The surface of the MoaD/ThiS family protein from Thermoplasmata that the binder came to cover was made up mostly of β-strands and their neighboring loops, with valine, isoleucine, leucine and proline side chains lying among charged ones. The binder was a helical minibinder of 69 residues.

Target sequence: MIPRTGEMLNNTPASGGPESVKTMSEGGIPLKVNLPRQGREMTREMRPESLVSDLIMSLELPPDGVIVLCDGVPVPLDTPLSEIKGNTVDVIDVASGG

Starting binder sequence: QIKFNWSEKQQMKVAKQILKKIKYFKKNGDDPEDIRIVTEAFFRLLELISDDEDLRKEFKKLYDYYLGQ

Predicted structure:
Amino acid sequence: MIPRTGEMLNNTPASGGPESVKTMSEGGIPLKVNLPRQGREMTREMRPESLVSDLIMSLELPPDGVIVLCDGVPVPLDTPLSEIKGNTVDVIDVASGG
Amino acid sequence: QIKFNWSEKQQMKVAKQILKKIKYFKKNGDDPEDIRIVTEAFFRLLELISDDEDLRKEFKKLYDYYLGQ
Repeated sequence: MIPRTGEMLNNTPASGGPESVKTMSEGGIPLKVNLPRQGREMTREMRPESLVSDLIMSLELPPDGVIVLCDGVPVPLDTPLSEIKGNTVDVIDVASGG
Repeated sequence: QIKFNWSEKQQMKVAKQILKKIKYFKKNGDDPEDIRIVTEAFFRLLELISDDEDLRKEFKKLYDYYLGQ
């Protein structure tokens, strides 16, 4: 016998309707981006199929000017963000004066 | 130890990227700290593949190619 409680109706926040699909599905994964040489960190919402290079370009950094580390390990720039464990990267800006 | 499920092709790509940066920085007289950072990154990647002897040999060949005399 299954109790019918409000738990099964846990309100997904019924926000403003999906009719505005073009506004978007910005439901990307929040990716924490550390910039150790600048002593800063930020969060970027990125689609999981996006590449690390896409993240770098969104930061307005040259791909040839950075090294990206995941848990201290360098990752290829053509790595999908879905493969980043912990959703955190360190971006070492080594060439551009940013 | 953290193991990533990247293909050997992807690992070879990142190894080349790092070594090319080291070569570029040495040629252009860039900050020694930048050279140290990217060199350390290469050796950390080499440690992660330590049980893949063929891949380690390829990484060392790349190192010699880009940074050897």

Every structure and binding outcome described here came from prediction, and none was measured. At each step, a set of edits was made to the best binder so far, termed the reference. Residues of the target are identified as such throughout, and all others belong to the binder. The first reference was the starting design, which could not be placed on the target with confidence.

## Step 1: Positions 4, 6 and 17

With F4→Y + W6→F + Q17→K in place, the binder was predicted to outperform the starting design, and it became the reference. A defined pose emerged. In the N-terminal loop, Y4 lay against target V73 and hydrogen-bonded to the backbone of target K85, while F6 covered target V75, P76 and T79. From helix 1, K17 rested on target I67 and hydrogen-bonded to the backbone of target P63 and V66. Lysine plausibly suited this spot by pairing a nonpolar stem with a donor for exposed carbonyls, although no edit could be credited alone.

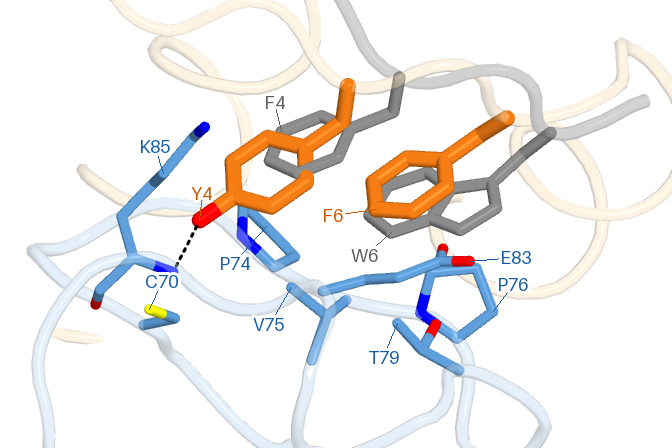
W6→F and F4→Y near target C70, V75, P76 and K85, with the old binder laid onto the new pose, old side chains gray, new ones orange and target residues blue. Only one of the repeated predictions is pictured each time, with dashes for its possible hydrogen bonds; the description keeps to bonds found in a majority of the models.

## Step 2: Positions 30 and 37

Edited by D30→E + I37→K, the binder was expected to bind more strongly, and both edits were carried forward. Loop residue 30 kept its salt bridge to target R37, perhaps made more easily by the longer glutamate. In helix 2, I37 had packed against target I92, which K37 only grazed, while K21 gained contact with target I67.

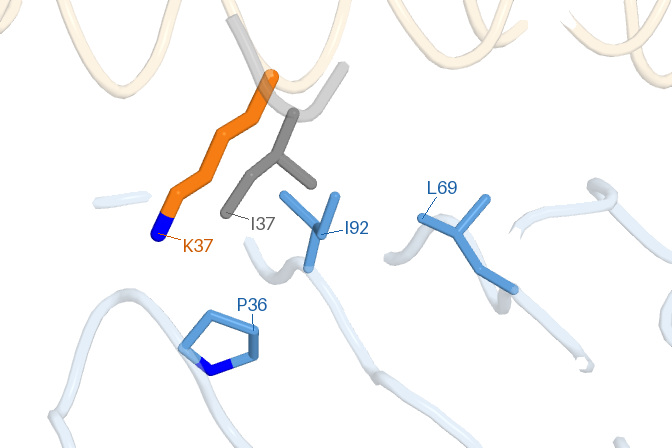
I37→K beside target P36, L69 and I92.

## Step 3: Positions 34 and 54

Owing to D34→V + D54→A, the modelled complex weakened, and the reference stood. In helix 2, V34 still leaned on target R37 but could not form the salt bridge that D34 had made. Position 54, in helix 3, had no persistent target contact in either form. Although F25 newly reached target V94 and K37 reached target P36, the loss of one or both acidic groups may have cost more.

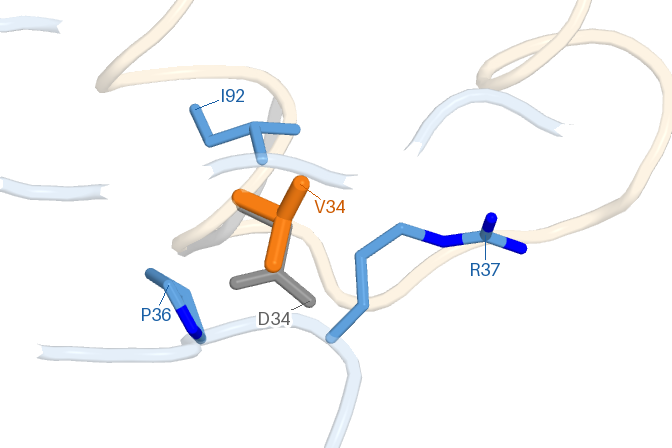
D34→V with target P36, R37 and I92, the old binder superposed on the new pose.

## Step 4: Positions 3, 5 and 44

The predicted grip of the K3→H + N5→R + R44→V variant loosened sharply, and it was set aside. Loop residues K3 and N5 had made no lasting target contact, whereas R44 in helix 2 had hydrogen-bonded to the backbone of target D71. A valine side chain could not make that bond, but the variant had no reliable pose from which to judge whether this mattered.

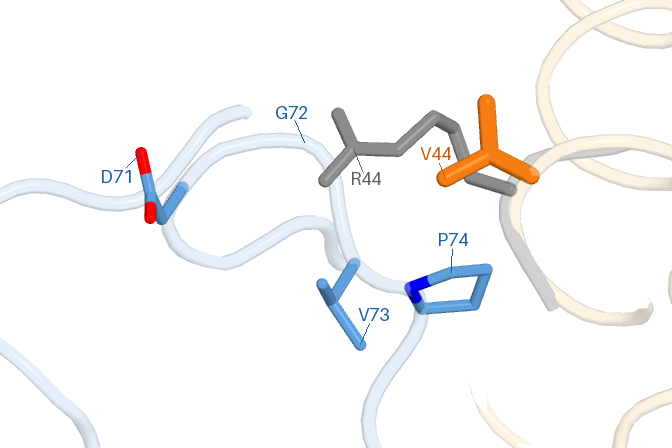
R44→V laid onto the reference pose, near target D71, V73 and P74.

## Step 5: Positions 17, 18 and 38

Following K17→F + I18→G + V38→T, the binder was predicted to bind far less tightly, and the edits were dropped. No dependable pose remained. Phenylalanine lacked the donor that K17 had offered the backbone of target P63 and V66. Glycine removed the side chain that had covered target I67 and P74, and may also have destabilized helix 1. Threonine added polarity where V38 had brushed target I67 and I92.

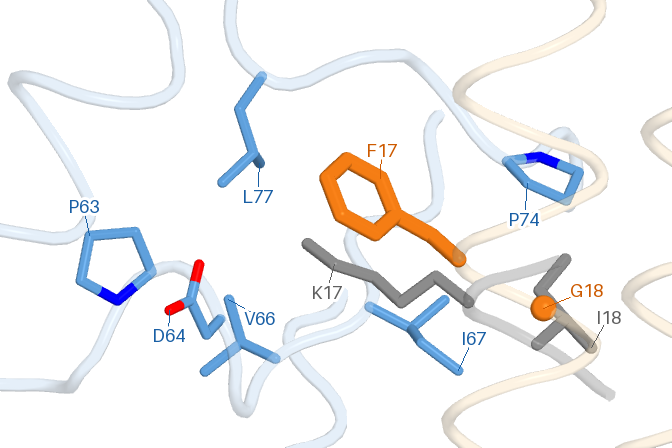
K17→F and I18→G laid onto the reference pose, with target P63, V66, I67 and P74.

## Step 6: Positions 10, 44 and 48

Carrying Q10→D + R44→K + L48→A, the binder underperformed the reference in prediction and was not kept. Its placement became uncertain. Q10 in helix 1 had touched target P76 and hydrogen-bonded to target D78, which an aspartate might repel. In helix 2, lysine offered fewer donors for the backbone of target D71, and alanine was probably too short to replace L48 against target V73.

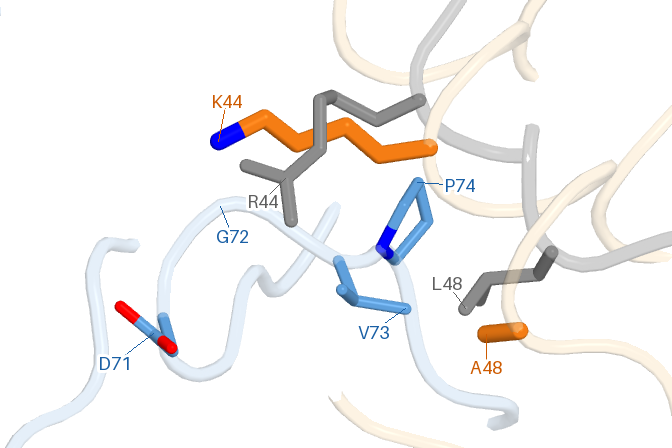
R44→K and L48→A beside target D71, G72, V73 and P74.

## Step 7: Positions 4 and 30

When edited by Y4→F + E30→D, the binder was expected to bind less strongly, so Y4 and E30 stayed. In the reference, Y4 had lightly touched target C70, V75, E83, I84 and K85, and E30 had paired with target R37. Removing only a hydroxyl and a methylene left the pose unresolved, suggesting that the polar tip of tyrosine, the reach of glutamate, or both were useful.

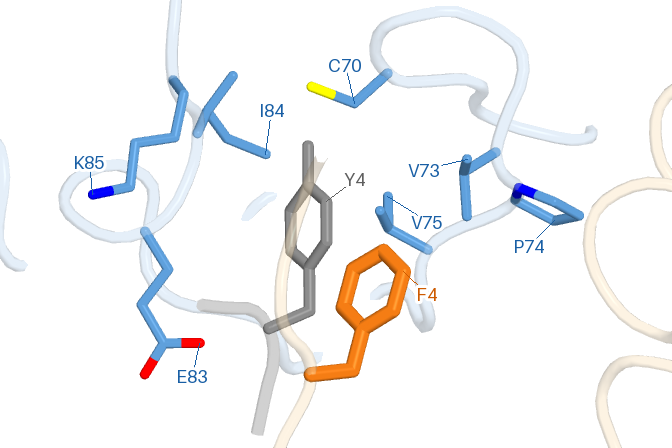
Y4→F among target C70, V75, E83, I84 and K85.

## Step 8: Positions 6 and 30

As a result of F6→M + E30→L, the computed complex weakened greatly, and the reference was retained. The variant found no convincing pose. A flexible chain replaced the flat ring that had covered target V75, P76 and T79, and leucine had no charge with which to pair with target R37. Either loss could have been responsible.

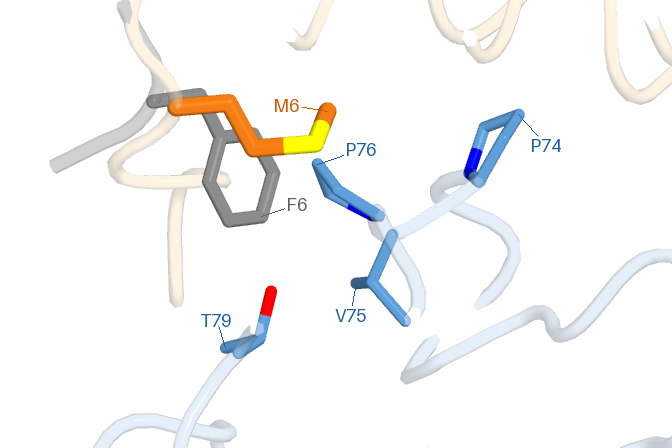
F6→M superposed on the reference pose, with target P74, V75, P76 and T79.

## Step 9: Positions 2 and 45

The modelled hold of the I2→K + L45→Y variant loosened markedly, and it was discarded. It could not be positioned reliably. Loop residue I2 had rested against target K85, so lysine may have brought like charges together. L45 in helix 2 had sat on target P74, where tyrosine was possibly too bulky.

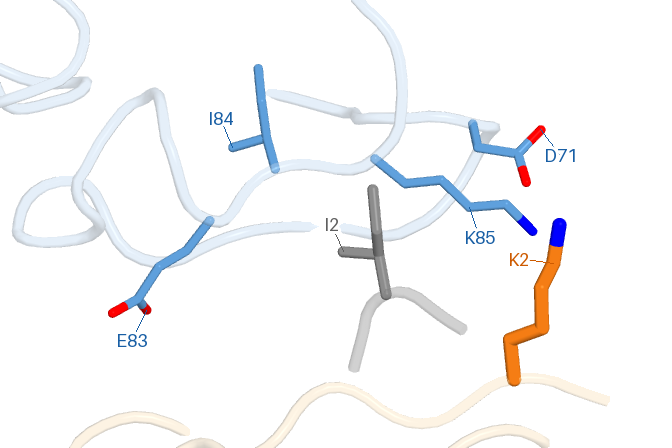
I2→K laid onto the reference pose, near target D71, E83, I84 and K85.

## Step 10: Positions 21 and 48

After K21→R + L48→K, the binder was expected to bind much less tightly, and neither edit was kept. K21 in helix 1 had lain against target I67 and hydrogen-bonded to the backbone of target G65, while L48 had covered target V73. With no trustworthy pose to inspect, a poorly fitting guanidinium and a charge placed against valine both remained possible causes.

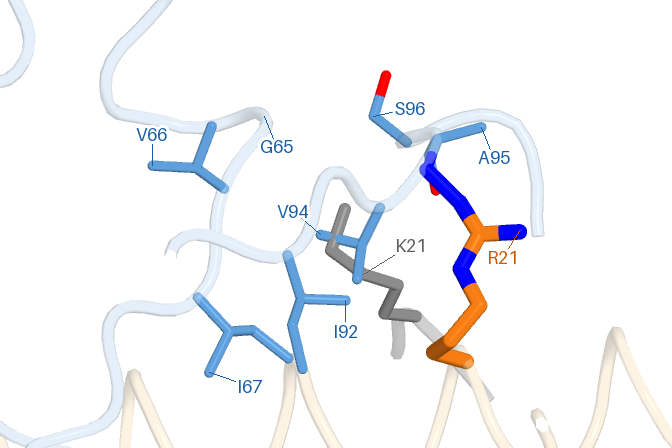
K21→R with target G65, I67, I92 and V94.

## Step 11: Positions 17 and 45

With K17→Y + L45→A in place, the binder was predicted to fall far short of the reference and was rejected. Its pose was undefined. A rigid ring at position 17 probably could not reproduce the bonds from lysine to the backbone of target P63 and V66, and alanine removed most of the side chain that had met target P74.

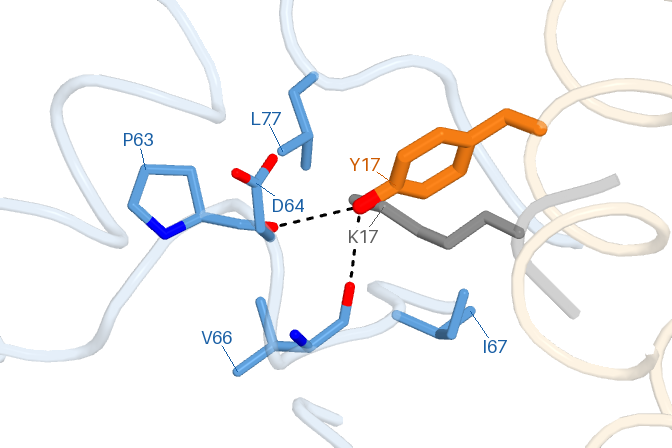
K17→Y beside target P63, D64, V66 and I67.

## Step 12: Positions 34 and 38

Once edited by D34→V + V38→L, the binder was predicted to bind more strongly, and it became the reference. V34 gave up the salt bridge but packed against target P36 as well as R37, and L38 settled onto target I92, which valine had only skimmed. F6 gained target P74, K37 gained target P36, and K21 bonded to the backbone of target V94. Meanwhile Q10 and V14 left target P76, and Q10 lost its bond to target D78. Since D34→V had also appeared in the unsuccessful step 3, the difference presumably lay in adding leucine, keeping D54, or both.

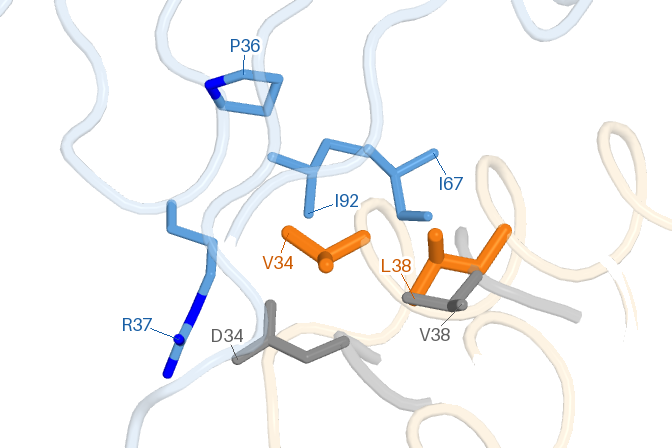
D34→V and V38→L with target P36, R37, I67 and I92.

## Step 13: Positions 18, 30 and 40

Owing to I18→H + E30→K + E40→R, the predicted complex weakened severely, and the reference stood. No clear pose survived. Histidine put a polar ring where I18 had met target I67, and K30 would be expected to repel its former partner, target R37. E40 in helix 2 had only grazed target G72, though its reversal added further positive charge.

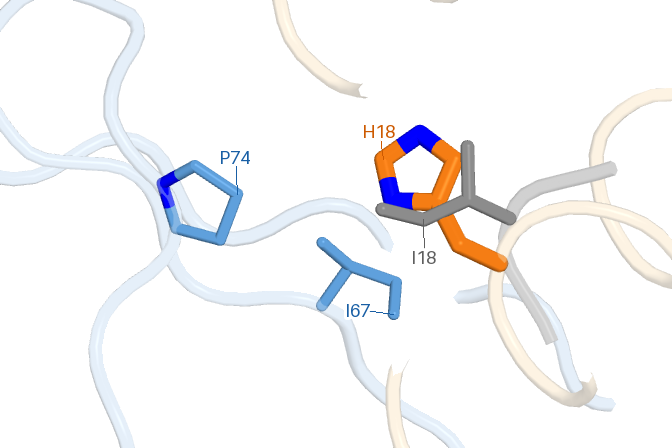
I18→H overlaid on the reference pose, beside target I67 and P74.

## Step 14: Positions 32 and 44

The computed grip of the P32→E + R44→S variant neither tightened nor loosened appreciably, and the reference was unchanged. Position 32 in helix 2 made no consistent target contact with either side chain. S44 stayed against target V73 but lost the backbone bond to target D71, while K37 gained contact with target D90. That bond therefore seemed dispensable in this setting.

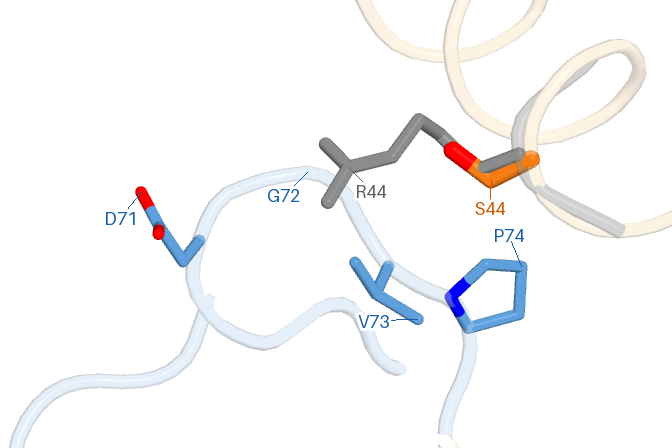
R44→S near target D71, G72, V73 and P74.

## Step 15: Positions 5 and 21

Following N5→R + K21→A, the binder was expected to bind more tightly, and both edits entered the reference. Like asparagine, R5 scarcely touched target P76. A21 remained against target V94 without the backbone hydrogen bond that lysine had made, and K17 regained its bond to the backbone of target V66. Removing a neighboring lysine may have let K17 settle, although the two edits were not separated.

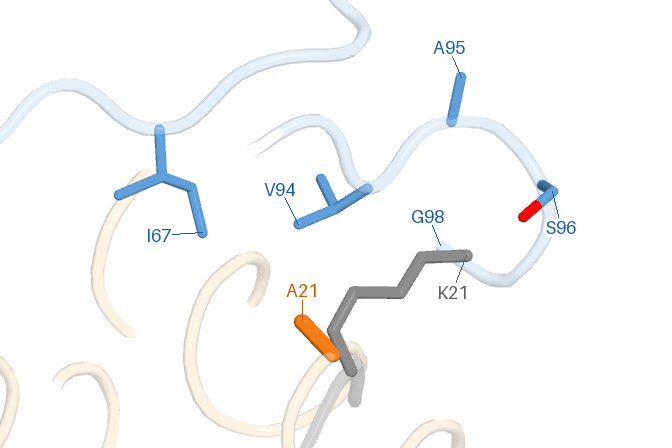
K21→A with target I67, V94, A95 and S96.

## Step 16: Positions 3, 44 and 50

Bearing K3→H + R44→V + S50→K, the binder outperformed the reference in prediction and replaced it. V44 gave up the bond to target D71 and covered target P74 as well as V73, a plausible match of nonpolar surfaces. H3 newly brushed target V73, loop position 50 still lacked a stable contact, and Y4 gained packing against target V73 and P76. All the edits of step 4 were now present, so their effect evidently depended on the surrounding sequence.

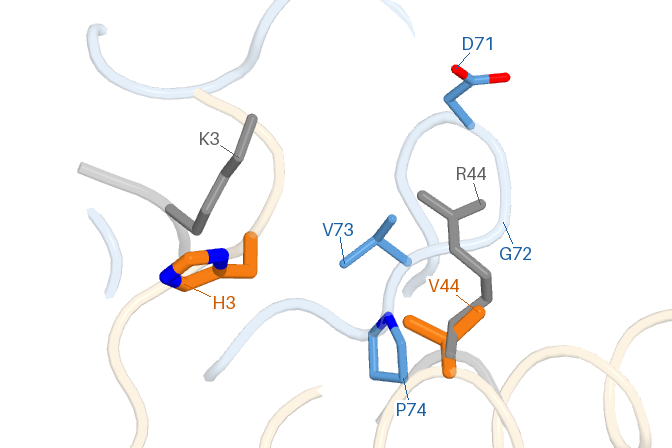
R44→V and K3→H beside target D71, V73 and P74.

## Step 17: Positions 2, 5 and 38

Edited by I2→L + R5→D + L38→F, the binder was predicted to bind far less strongly and was set aside. L2 met target V73 more fully, D5 lost the slight contact with target P76, and F38 reached target V94 in addition to I67 and I92. Q10 and V14 gained target P76 and I18 gained target P74, but Y4 left target C70 and P76, and F6 left target P74. The binder may have shifted toward helix 1 at the expense of its aromatic loop.

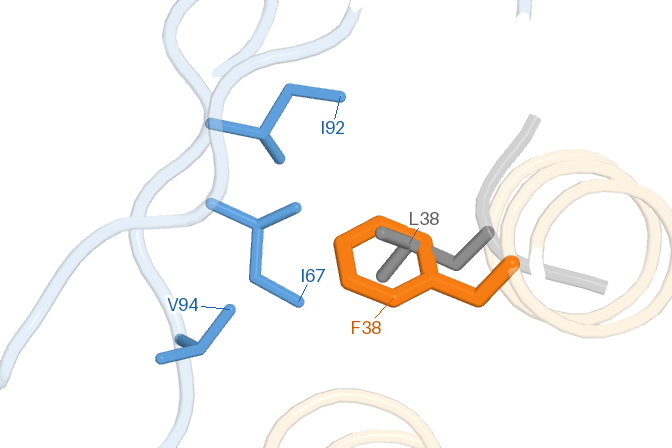
L38→F with target I67, I92 and V94.

## Step 18: Positions 2, 5 and 34

Through I2→A + R5→Q + V34→L, the modelled complex weakened, and the edits were dropped. Position 2 still only grazed target V73, and Q5 fell away from target P76. L34 kept target R37 but exchanged target P36 for I92, and K37 moved from target P36 to L69. I18 gained target P74 and F25 gained target I92, which perhaps did not compensate for uncovering target P36.

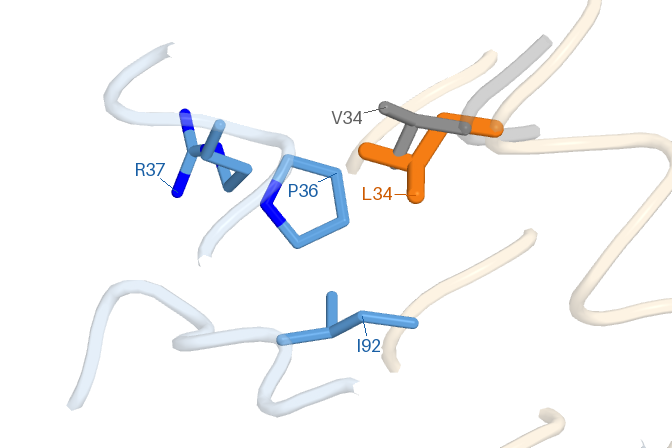
V34→L near target P36, R37 and I92.

## Step 19: Positions 13 and 23

The predicted grip of the K13→R + K23→R variant loosened, and the reference was retained. Neither helix 1 position engaged the target steadily before or after, so direct contacts did not explain the result. As in step 17, however, Y4 left target C70 and P76 and F6 left target P74. Q10 and V14 moved onto target P76, with V14 also reaching target P74.

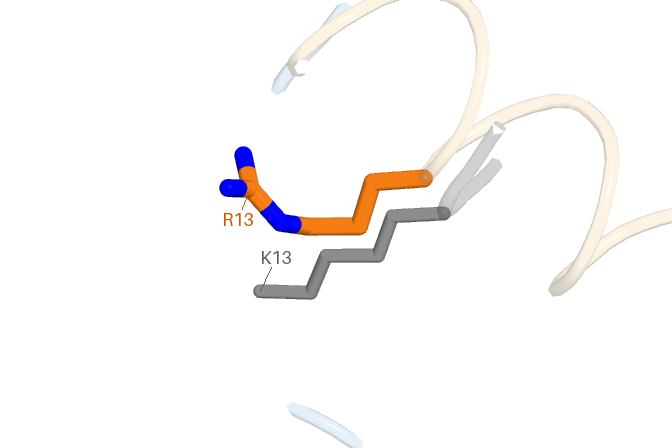
K13→R, with no target residue near enough to be drawn.

## The final design and its interface

The best design overall was that of step 16, which had a confidently modelled interface and was predicted to bind far better than the start.

Final binder sequence: QIHYRFSEKQQMKVAKKILKAIKYFKKNGEDPEVIRKLTEAFFVLLELIKDDEDLRKEFKKLYDYYLGQ

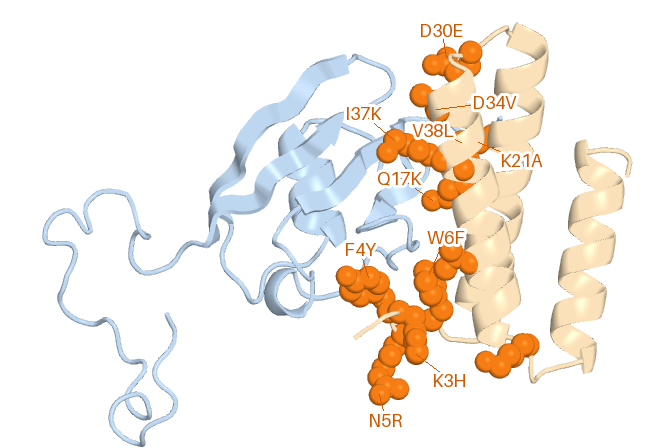
The whole final complex, with the target pale blue, the binder pale orange and side chains that differ from the start shown as orange spheres.

Because edits always came in groups, preferences at single positions remained inferences. In the N-terminal loop, the predictions favored an aromatic pair. Y4 lay against target C70, V73, V75, P76 and I84 and hydrogen-bonded to the backbone of target K85, while F6 covered target P74, V75 and P76.

Across the middle of the site, they favored small to medium nonpolar side chains: I18 on target I67, L38 on target I67 and I92, A21 beside F25 on target V94, and V34 on target P36 and R37. A41, V44 and L45 gathered around target P74. Polar partners completed the interface, with K17 bonding to the backbone of target V66, Q10 bonding to target D78, and salt bridges joining E30 to target R37 and K37 to target D90.

The predictions disfavored variants that put a ring at position 17, shortened, neutralized or reversed E30, or replaced I2, I18, L45 or L48 with any of the residues tried. They also went against variants with more bulk than valine at position 34 or leucine at position 38. Added contact was no assurance of tighter predicted binding, particularly when it came with Y4 and F6 losing part of their hold on the target.